# A helical minibinder against the YTH domain of Mmi1

The target, from the YTH domain-containing protein Mmi1 of Schizosaccharomyces pombe: GAMGSHRSRYFIMLCDNETAIAHAKKTSIWAVKKDSSKRISDAYKKASVYFIFVAQQTYNALGYAQVVSDLNSTELPFWSDSSHAGGVRIKWIKTCNLFSAEISEIVSHMDHGSEARDGMEMMYDEGSRLCTLINYAIMKRIGRDR

The starting 71-residue binder: MISDEDREELKEDIARHKKALRKTQKEIKAAESSPDAGSEETKKKIKRLKKRARSNIKVIEILEEFLRENE

Structure prediction before any mutation:
Amino acid sequence: GAMGSHRSRYFIMLCDNETAIAHAKKTSIWAVKKDSSKRISDAYKKASVYFIFVAQQTYNALGYAQVVSDLNSTELPFWSDSSHAGGVRIKWIKTCNLFSAEISEIVSHMDHGSEARDGMEMMYDEGSRLCTLINYAIMKRIGRDR
Amino acid sequence: MISDEDREELKEDIARHKKALRKTQKEIKAAESSPDAGSEETKKKIKRLKKRARSNIKVIEILEEFLRENE
């Protein structure tokens, strides 16, 4: 379906700060960039919003979470800077640090055939597929139990 | 090896993607049959939809193979 018309909406978070992602996994707070903040906040008011976290350098999947609060400009994590509009509370559904060629391929072409931009909304089908591939990658790793 | 809960999650994911694939295939047929089928915009839309369908097929195949391997 068309972007923004579904009951579930997905945004990619490209993570280049290991301290930020580790802190977010512990505290369940994420800082939202100014240039994506309005779209994310508008989506939160009308839909179930999910963030899919991917390492900027490797495209490793880091997990995905549901956004459970609107943007709060006074609740920013310590690692945020002037490029951030505010914090949101998230509920982690999956956490990981896994490479997947399938996930990397989707991220590489997410922006109309070009690589994803941080904070962009993706097509519903892409988001659904990414969450599925994260679930699978985690299960595959556990199933191989070392 | 995988838990019953994980097995159920896989089955639900497969079903969701099969439904999405059927919808995408219908969208492709509609675009190919439209009065605008020859336009550059519609040609680009069809190309994107076909790529989406191929990606969805691959995900379904991966999950179904994994489910069979872990029966």

The site was largely helical. Binder helices 1 and 2 lay across target residues running from polar D125, S128, R129 and T132 to a more hydrophobic patch formed by L133, Y136 and M139, with K94 and E102 at the margins. None of these binders was made or assayed, so every structure and outcome here is a prediction. Each variant was compared with the parent sequence, meaning the best design up to that point.

## E9H and E27Q

Both swaps were in binder helix 1, where E9 formed a salt bridge with target K94 and rested against N135 and M139, while E27 had no regular partner. Predicted affinity was much lower. Neither new residue held the target, although binder S55 gained a hydrogen bond to R129. Losing E9's interactions was the likelier cost in this background.

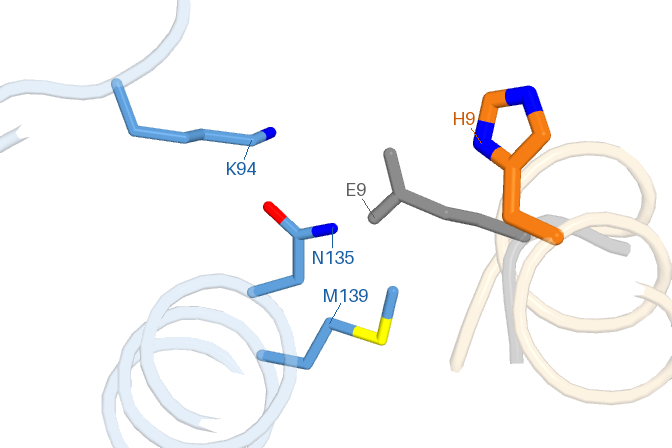
E9H near K94, N135 and M139, with the old side chain gray, the new one orange and target residues blue. Here and below, any dashes link polar atoms that lie close in one sampled model; the discussion ignores those that don't recur across predictions.

## H17A and L63Q

Binder H17, in helix 1, lay against target S128, R129 and T132 and hydrogen-bonded to T132. L63, in helix 2, touched T132 and Y136. The variant was far inferior by the score and could not be placed reliably on the target. Removing the ring and making the leucine polar probably undermined the middle of the interface, though either could have been responsible.

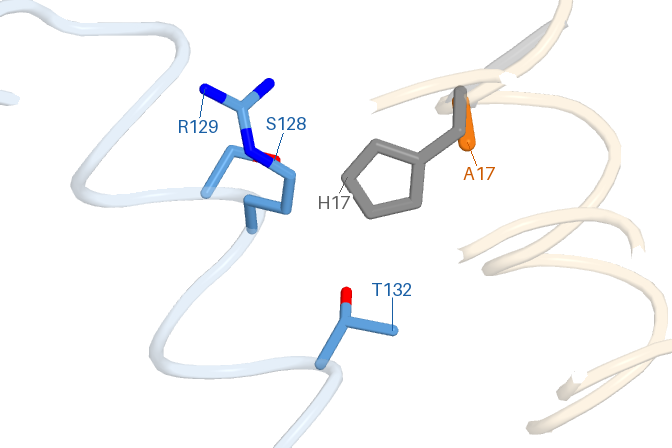
H17A beside target S128, R129 and T132, superposed on the parent's pose.

## D6L and L10I

Binder D6 and L10, a turn apart in helix 1, both touched target M139. Together the swaps were expected to reduce affinity sharply, and the binding mode became uncertain. Hydrophobicity alone evidently did not satisfy the methionine; isoleucine's branching near the backbone may have fitted poorly.

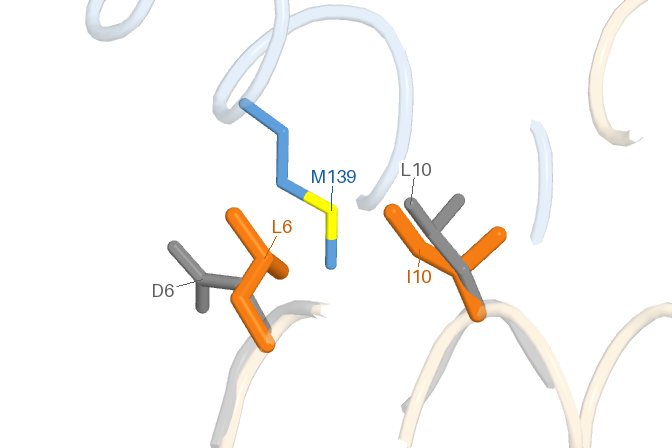
D6L and L10I around target M139, superposed on the parent's pose.

## D13V and S55T

In binder helix 1, D13 touched target T132 and hydrogen-bonded to N135; in helix 2, S55 lay against R129. Predicted affinity fell steeply, and no dependable complex emerged. Valine cannot replace the aspartate's hydrogen bonding, and both new residues are beta-branched, which helices tend to disfavor. Either effect might have mattered.

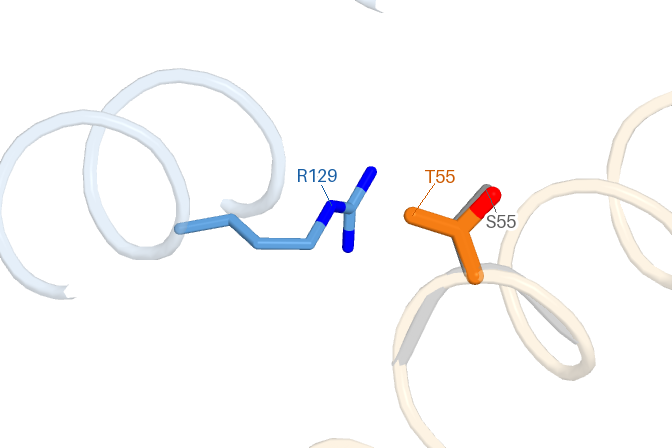
S55T next to target R129, superposed on the parent's pose.

## E27D and S55R

This variant shortened binder E27, which was not engaged with the target, and enlarged S55, which touched R129. It was about level with the parent sequence by the score and was not kept. D27 stayed unengaged, while R55 lay against R129, bringing positive charges together. Useful packing and repulsion may have cancelled.

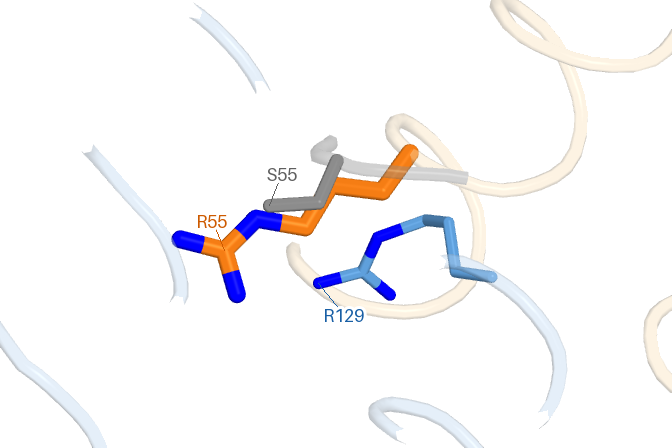
S55R alongside target R129.

## E27Y and I62Y

Tyrosines replaced the unengaged binder E27 and helix 2 residue I62, which touched target E102 and Y136. The result was far inferior by the score, with no trustworthy docking geometry. Since only position 62 had been in the interface, crowding there by the ring was the simplest explanation.

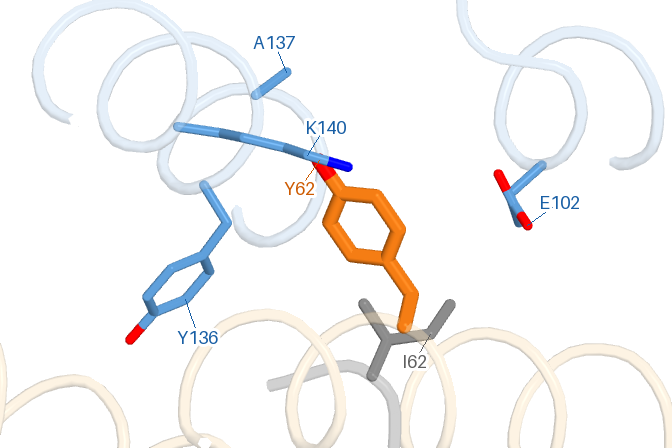
I62Y among target E102, Y136, A137 and K140.

## E9Q and L10W

Here binder E9, the partner of target K94, N135 and M139, lost its charge, and L10, beside M139, became tryptophan. Predicted affinity was far lower, and the binder's position was poorly defined. Glutamine cannot form the salt bridge, and the indole may have been too large.

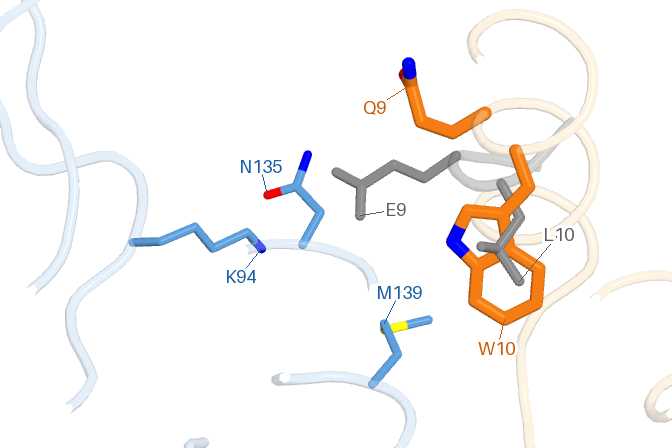
E9Q and L10W near target K94, N135 and M139.

## N56L and R68K

In binder helix 2, N56 only grazed target R129, and R68 made no consistent contact. The pair was expected to reduce affinity greatly, and the model gave no reliable arrangement. Such sparse original contacts did not explain the loss, though leucine may have been unwelcome beside the charged R129.

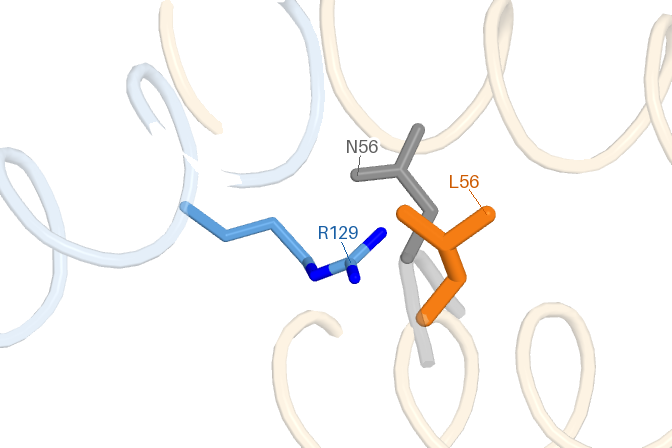
N56L beside target R129.

## N56Y and F66E

Binder N56, at the edge of target R129, became tyrosine, while F66, nestled against Y136, M139 and K140 late in helix 2, became glutamate. By the score this variant was far inferior, and its placement was doubtful. Putting a carboxylate on a largely hydrophobic surface was probably costly, even with K140 nearby; the tyrosine may have contributed too.

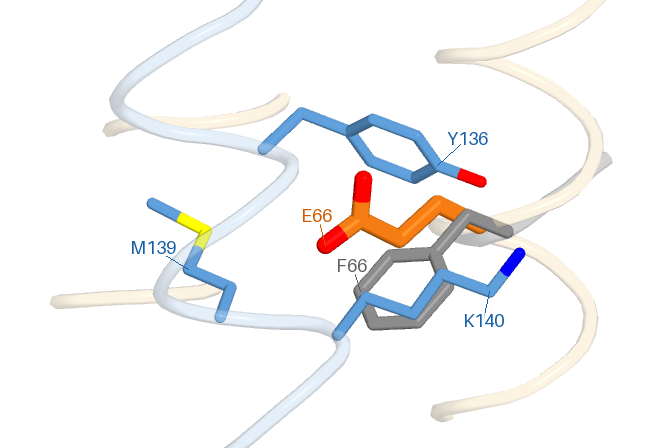
F66E against target Y136, M139 and K140, superposed on the parent's pose.

## L10F and K51R

Binder L10 touched target M139, and K51, in helix 2, had no stable partner. Predicted affinity was higher, and this variant became the parent sequence.

F10 reached N135 and Y136 as well as M139, and R51 lay against target H109. Elsewhere, binder I2 met M139, R48 met H112, and S55 hydrogen-bonded to R129. E9 lost its salt bridge and packing, so those were not indispensable. Phenylalanine plausibly filled the patch better than leucine without tryptophan's bulk, while arginine's flat guanidinium group suited the histidine ring. The two contributions could not be separated.

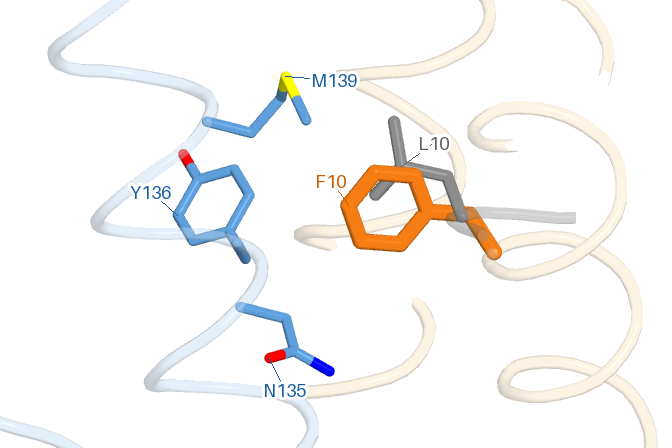
L10F with target N135, Y136 and M139.

## E41A and R48W

In binder helix 2, E41 was free of the target and R48 rested on H112. The variant was inferior by the score. A41 remained free, and W48 touched both H112 and M123. Binder R51 gained a hydrogen bond to H109, but R52 came close to the like-charged target R129. That repulsion may have outweighed the extra packing.

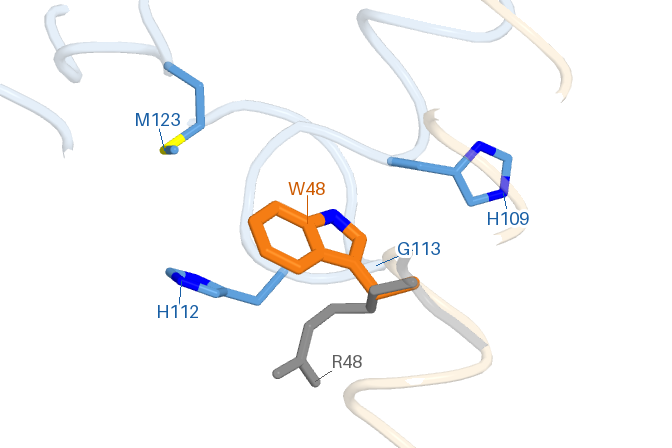
R48W among target H109, H112, G113 and M123.

## I62L and R68K

Binder I62 sat against target E102 and Y136, whereas R68 was outside the interface. These swaps were expected to enhance affinity, and both were carried forward. L62 kept the same partners and K68 found none, so the contacts did not explain the gain. Leucine's shape or greater helix propensity may have helped. The result also pointed to N56L as the likelier problem in the earlier variant containing R68K.

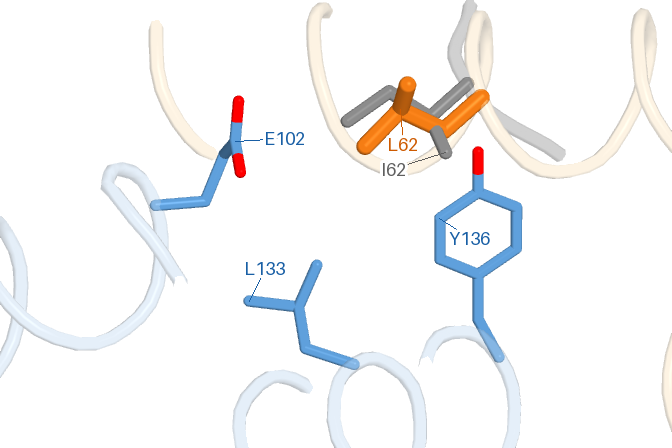
I62L with target E102, L133 and Y136.

## E9N and S55G

By now binder E9 only brushed target N135, while S55 touched and hydrogen-bonded to R129. Predicted affinity was essentially unchanged, and the parent sequence stayed. N9 had no lasting contact and G55 scarcely reached R129. However, binder R16 gained a hydrogen bond to T132, and R52 and N56 made new contacts with D125, which perhaps compensated.

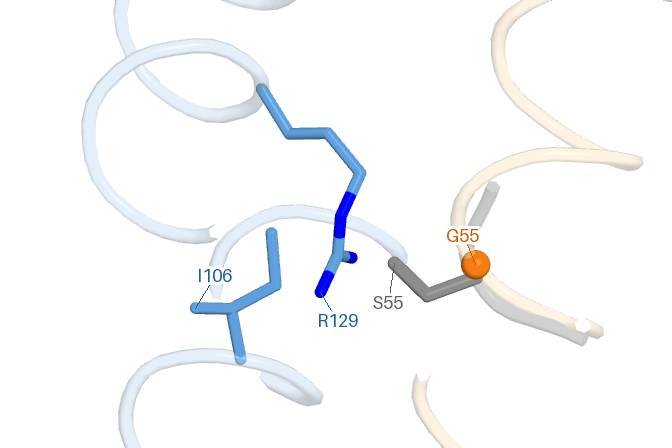
S55G near target I106 and R129.

## R16F and R51V

Binder R16, in helix 1, hydrogen-bonded to target S128. R51, besides lying on H109, now formed a salt bridge with E105. Replacing both gave much lower predicted affinity. F16 touched G4, Y124 and S128, but V51 lost hold of the target. Binder F10 also slipped from N135 and Y136, and D13 no longer lay against T132. The new aromatic contacts apparently could not offset these losses.

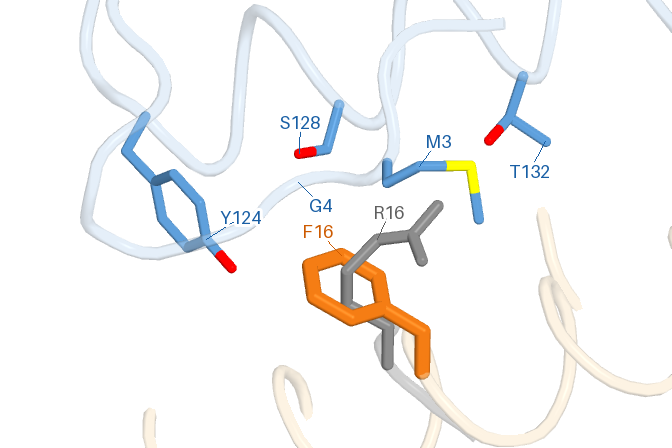
R16F among target M3, G4, Y124, S128 and T132.

## R51Y and F66H

This variant changed binder R51, the partner of target E105 and H109, and F66, which covered Y136, M139 and K140. It proved far inferior by the score. Y51 touched E105 and H109 and hydrogen-bonded to the E105 backbone, but could not form a salt bridge. The smaller, more polar H66 kept only Y136. Binder F10 again lost N135 and Y136, and R52 lost M123. Both ends of the interface had probably loosened.

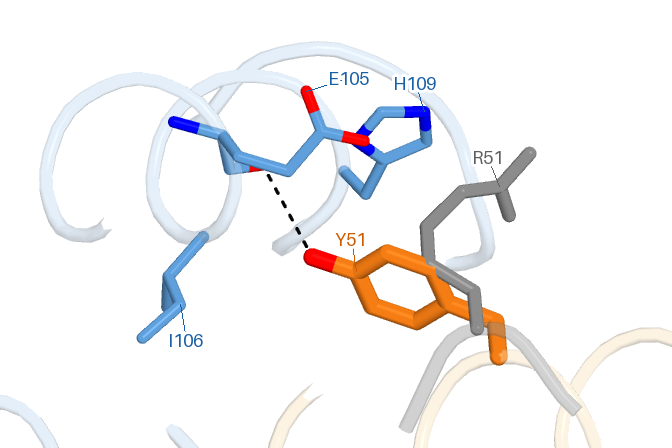
R51Y beside target E105, I106 and H109.

## A20S and T24L

In binder helix 1, A20 just reached target D125, and T24 had no regular contact. The variant was superior by the score and became the parent sequence. S20 only skimmed Y124 and D125, and L24 only skimmed D125. Binder R52 gained a salt bridge to D125, D13 traded packing against T132 for a hydrogen bond, and R16 lost its bond to S128. The benefit was probably indirect, perhaps a small resettling of the helices.

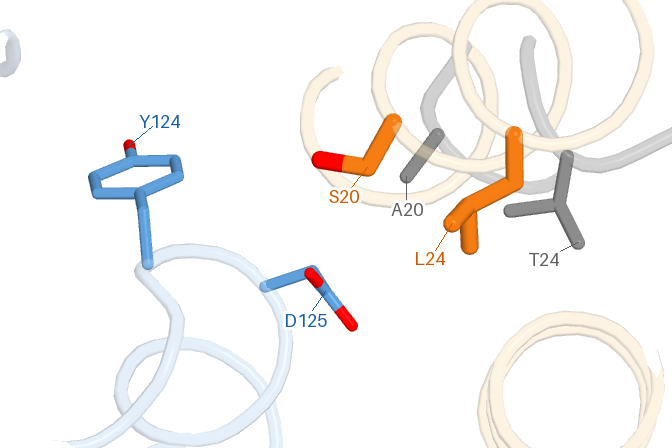
A20S and T24L near target Y124 and D125.

## L24K and L62F

Binder L24 lay at the fringe of target D125, and L62 sat against E102 and Y136. The swaps were expected to reduce affinity severely, and no credible pose was found. As with tyrosine earlier, a ring at position 62 may have been too bulky, though a cost from K24 could not be excluded.

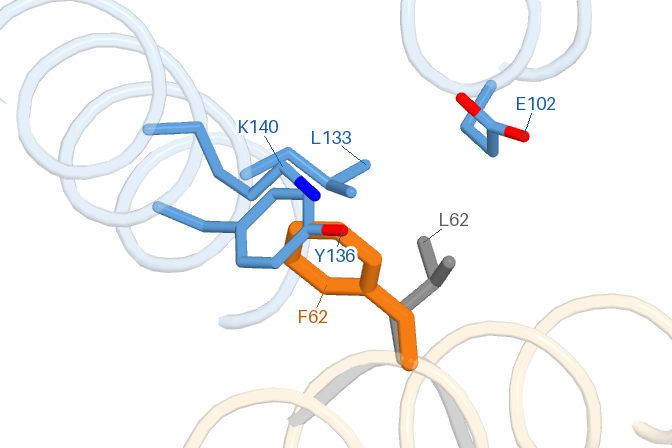
L62F among target E102, L133, Y136 and K140, superposed on the parent's pose.

## The resulting design

The best design carried L10F, A20S, T24L, K51R, I62L and R68K: MISDEDREEFKEDIARHKKSLRKLQKEIKAAESSPDAGSEETKKKIKRLKRRARSNIKVIELLEEFLKENE

It was far superior to the starting binder by the score, and its interface was predicted with confidence.

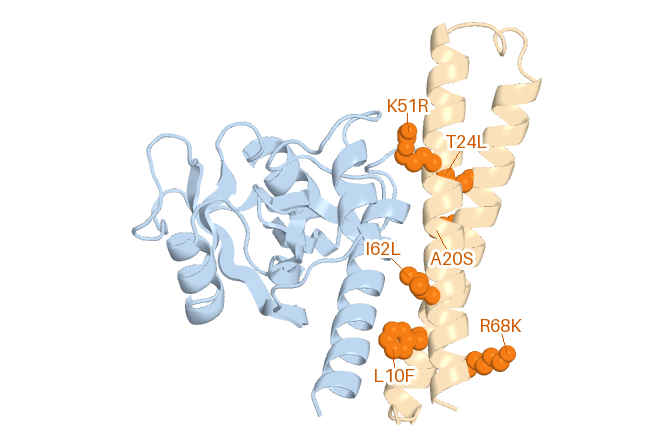
The final complex, with the target pale blue, the binder pale orange and side chains that differ from the start as orange spheres.

## What the predictions favor

The predictions favor well-fitted hydrophobic side chains over target L133, Y136 and M139. In the final binder these included phenylalanine at 10 and 66, valine at 59, and leucine at 62 and 63. Variants with isoleucine or tryptophan at 10, an aromatic ring at 62, or a polar residue at 63 or 66 all fared badly.

The neighboring surface appears to want polar partners. Binder D13 and H17 hydrogen-bonded to target T132, and N56 lay against R129, where variants with leucine or tyrosine did poorly. Arginines at binder positions 48, 51 and 52 supplied contact with H112 and salt bridges to E105 and D125, respectively. Exchanging the arginine at 48 or 51 for an uncharged residue accompanied lower predicted affinity, even when new contacts appeared.

Position 55 tolerated both glycine and arginine, and E9 seemed dispensable in the later background. Because swaps always came in pairs, these preferences are inferences about individual positions rather than isolated effects.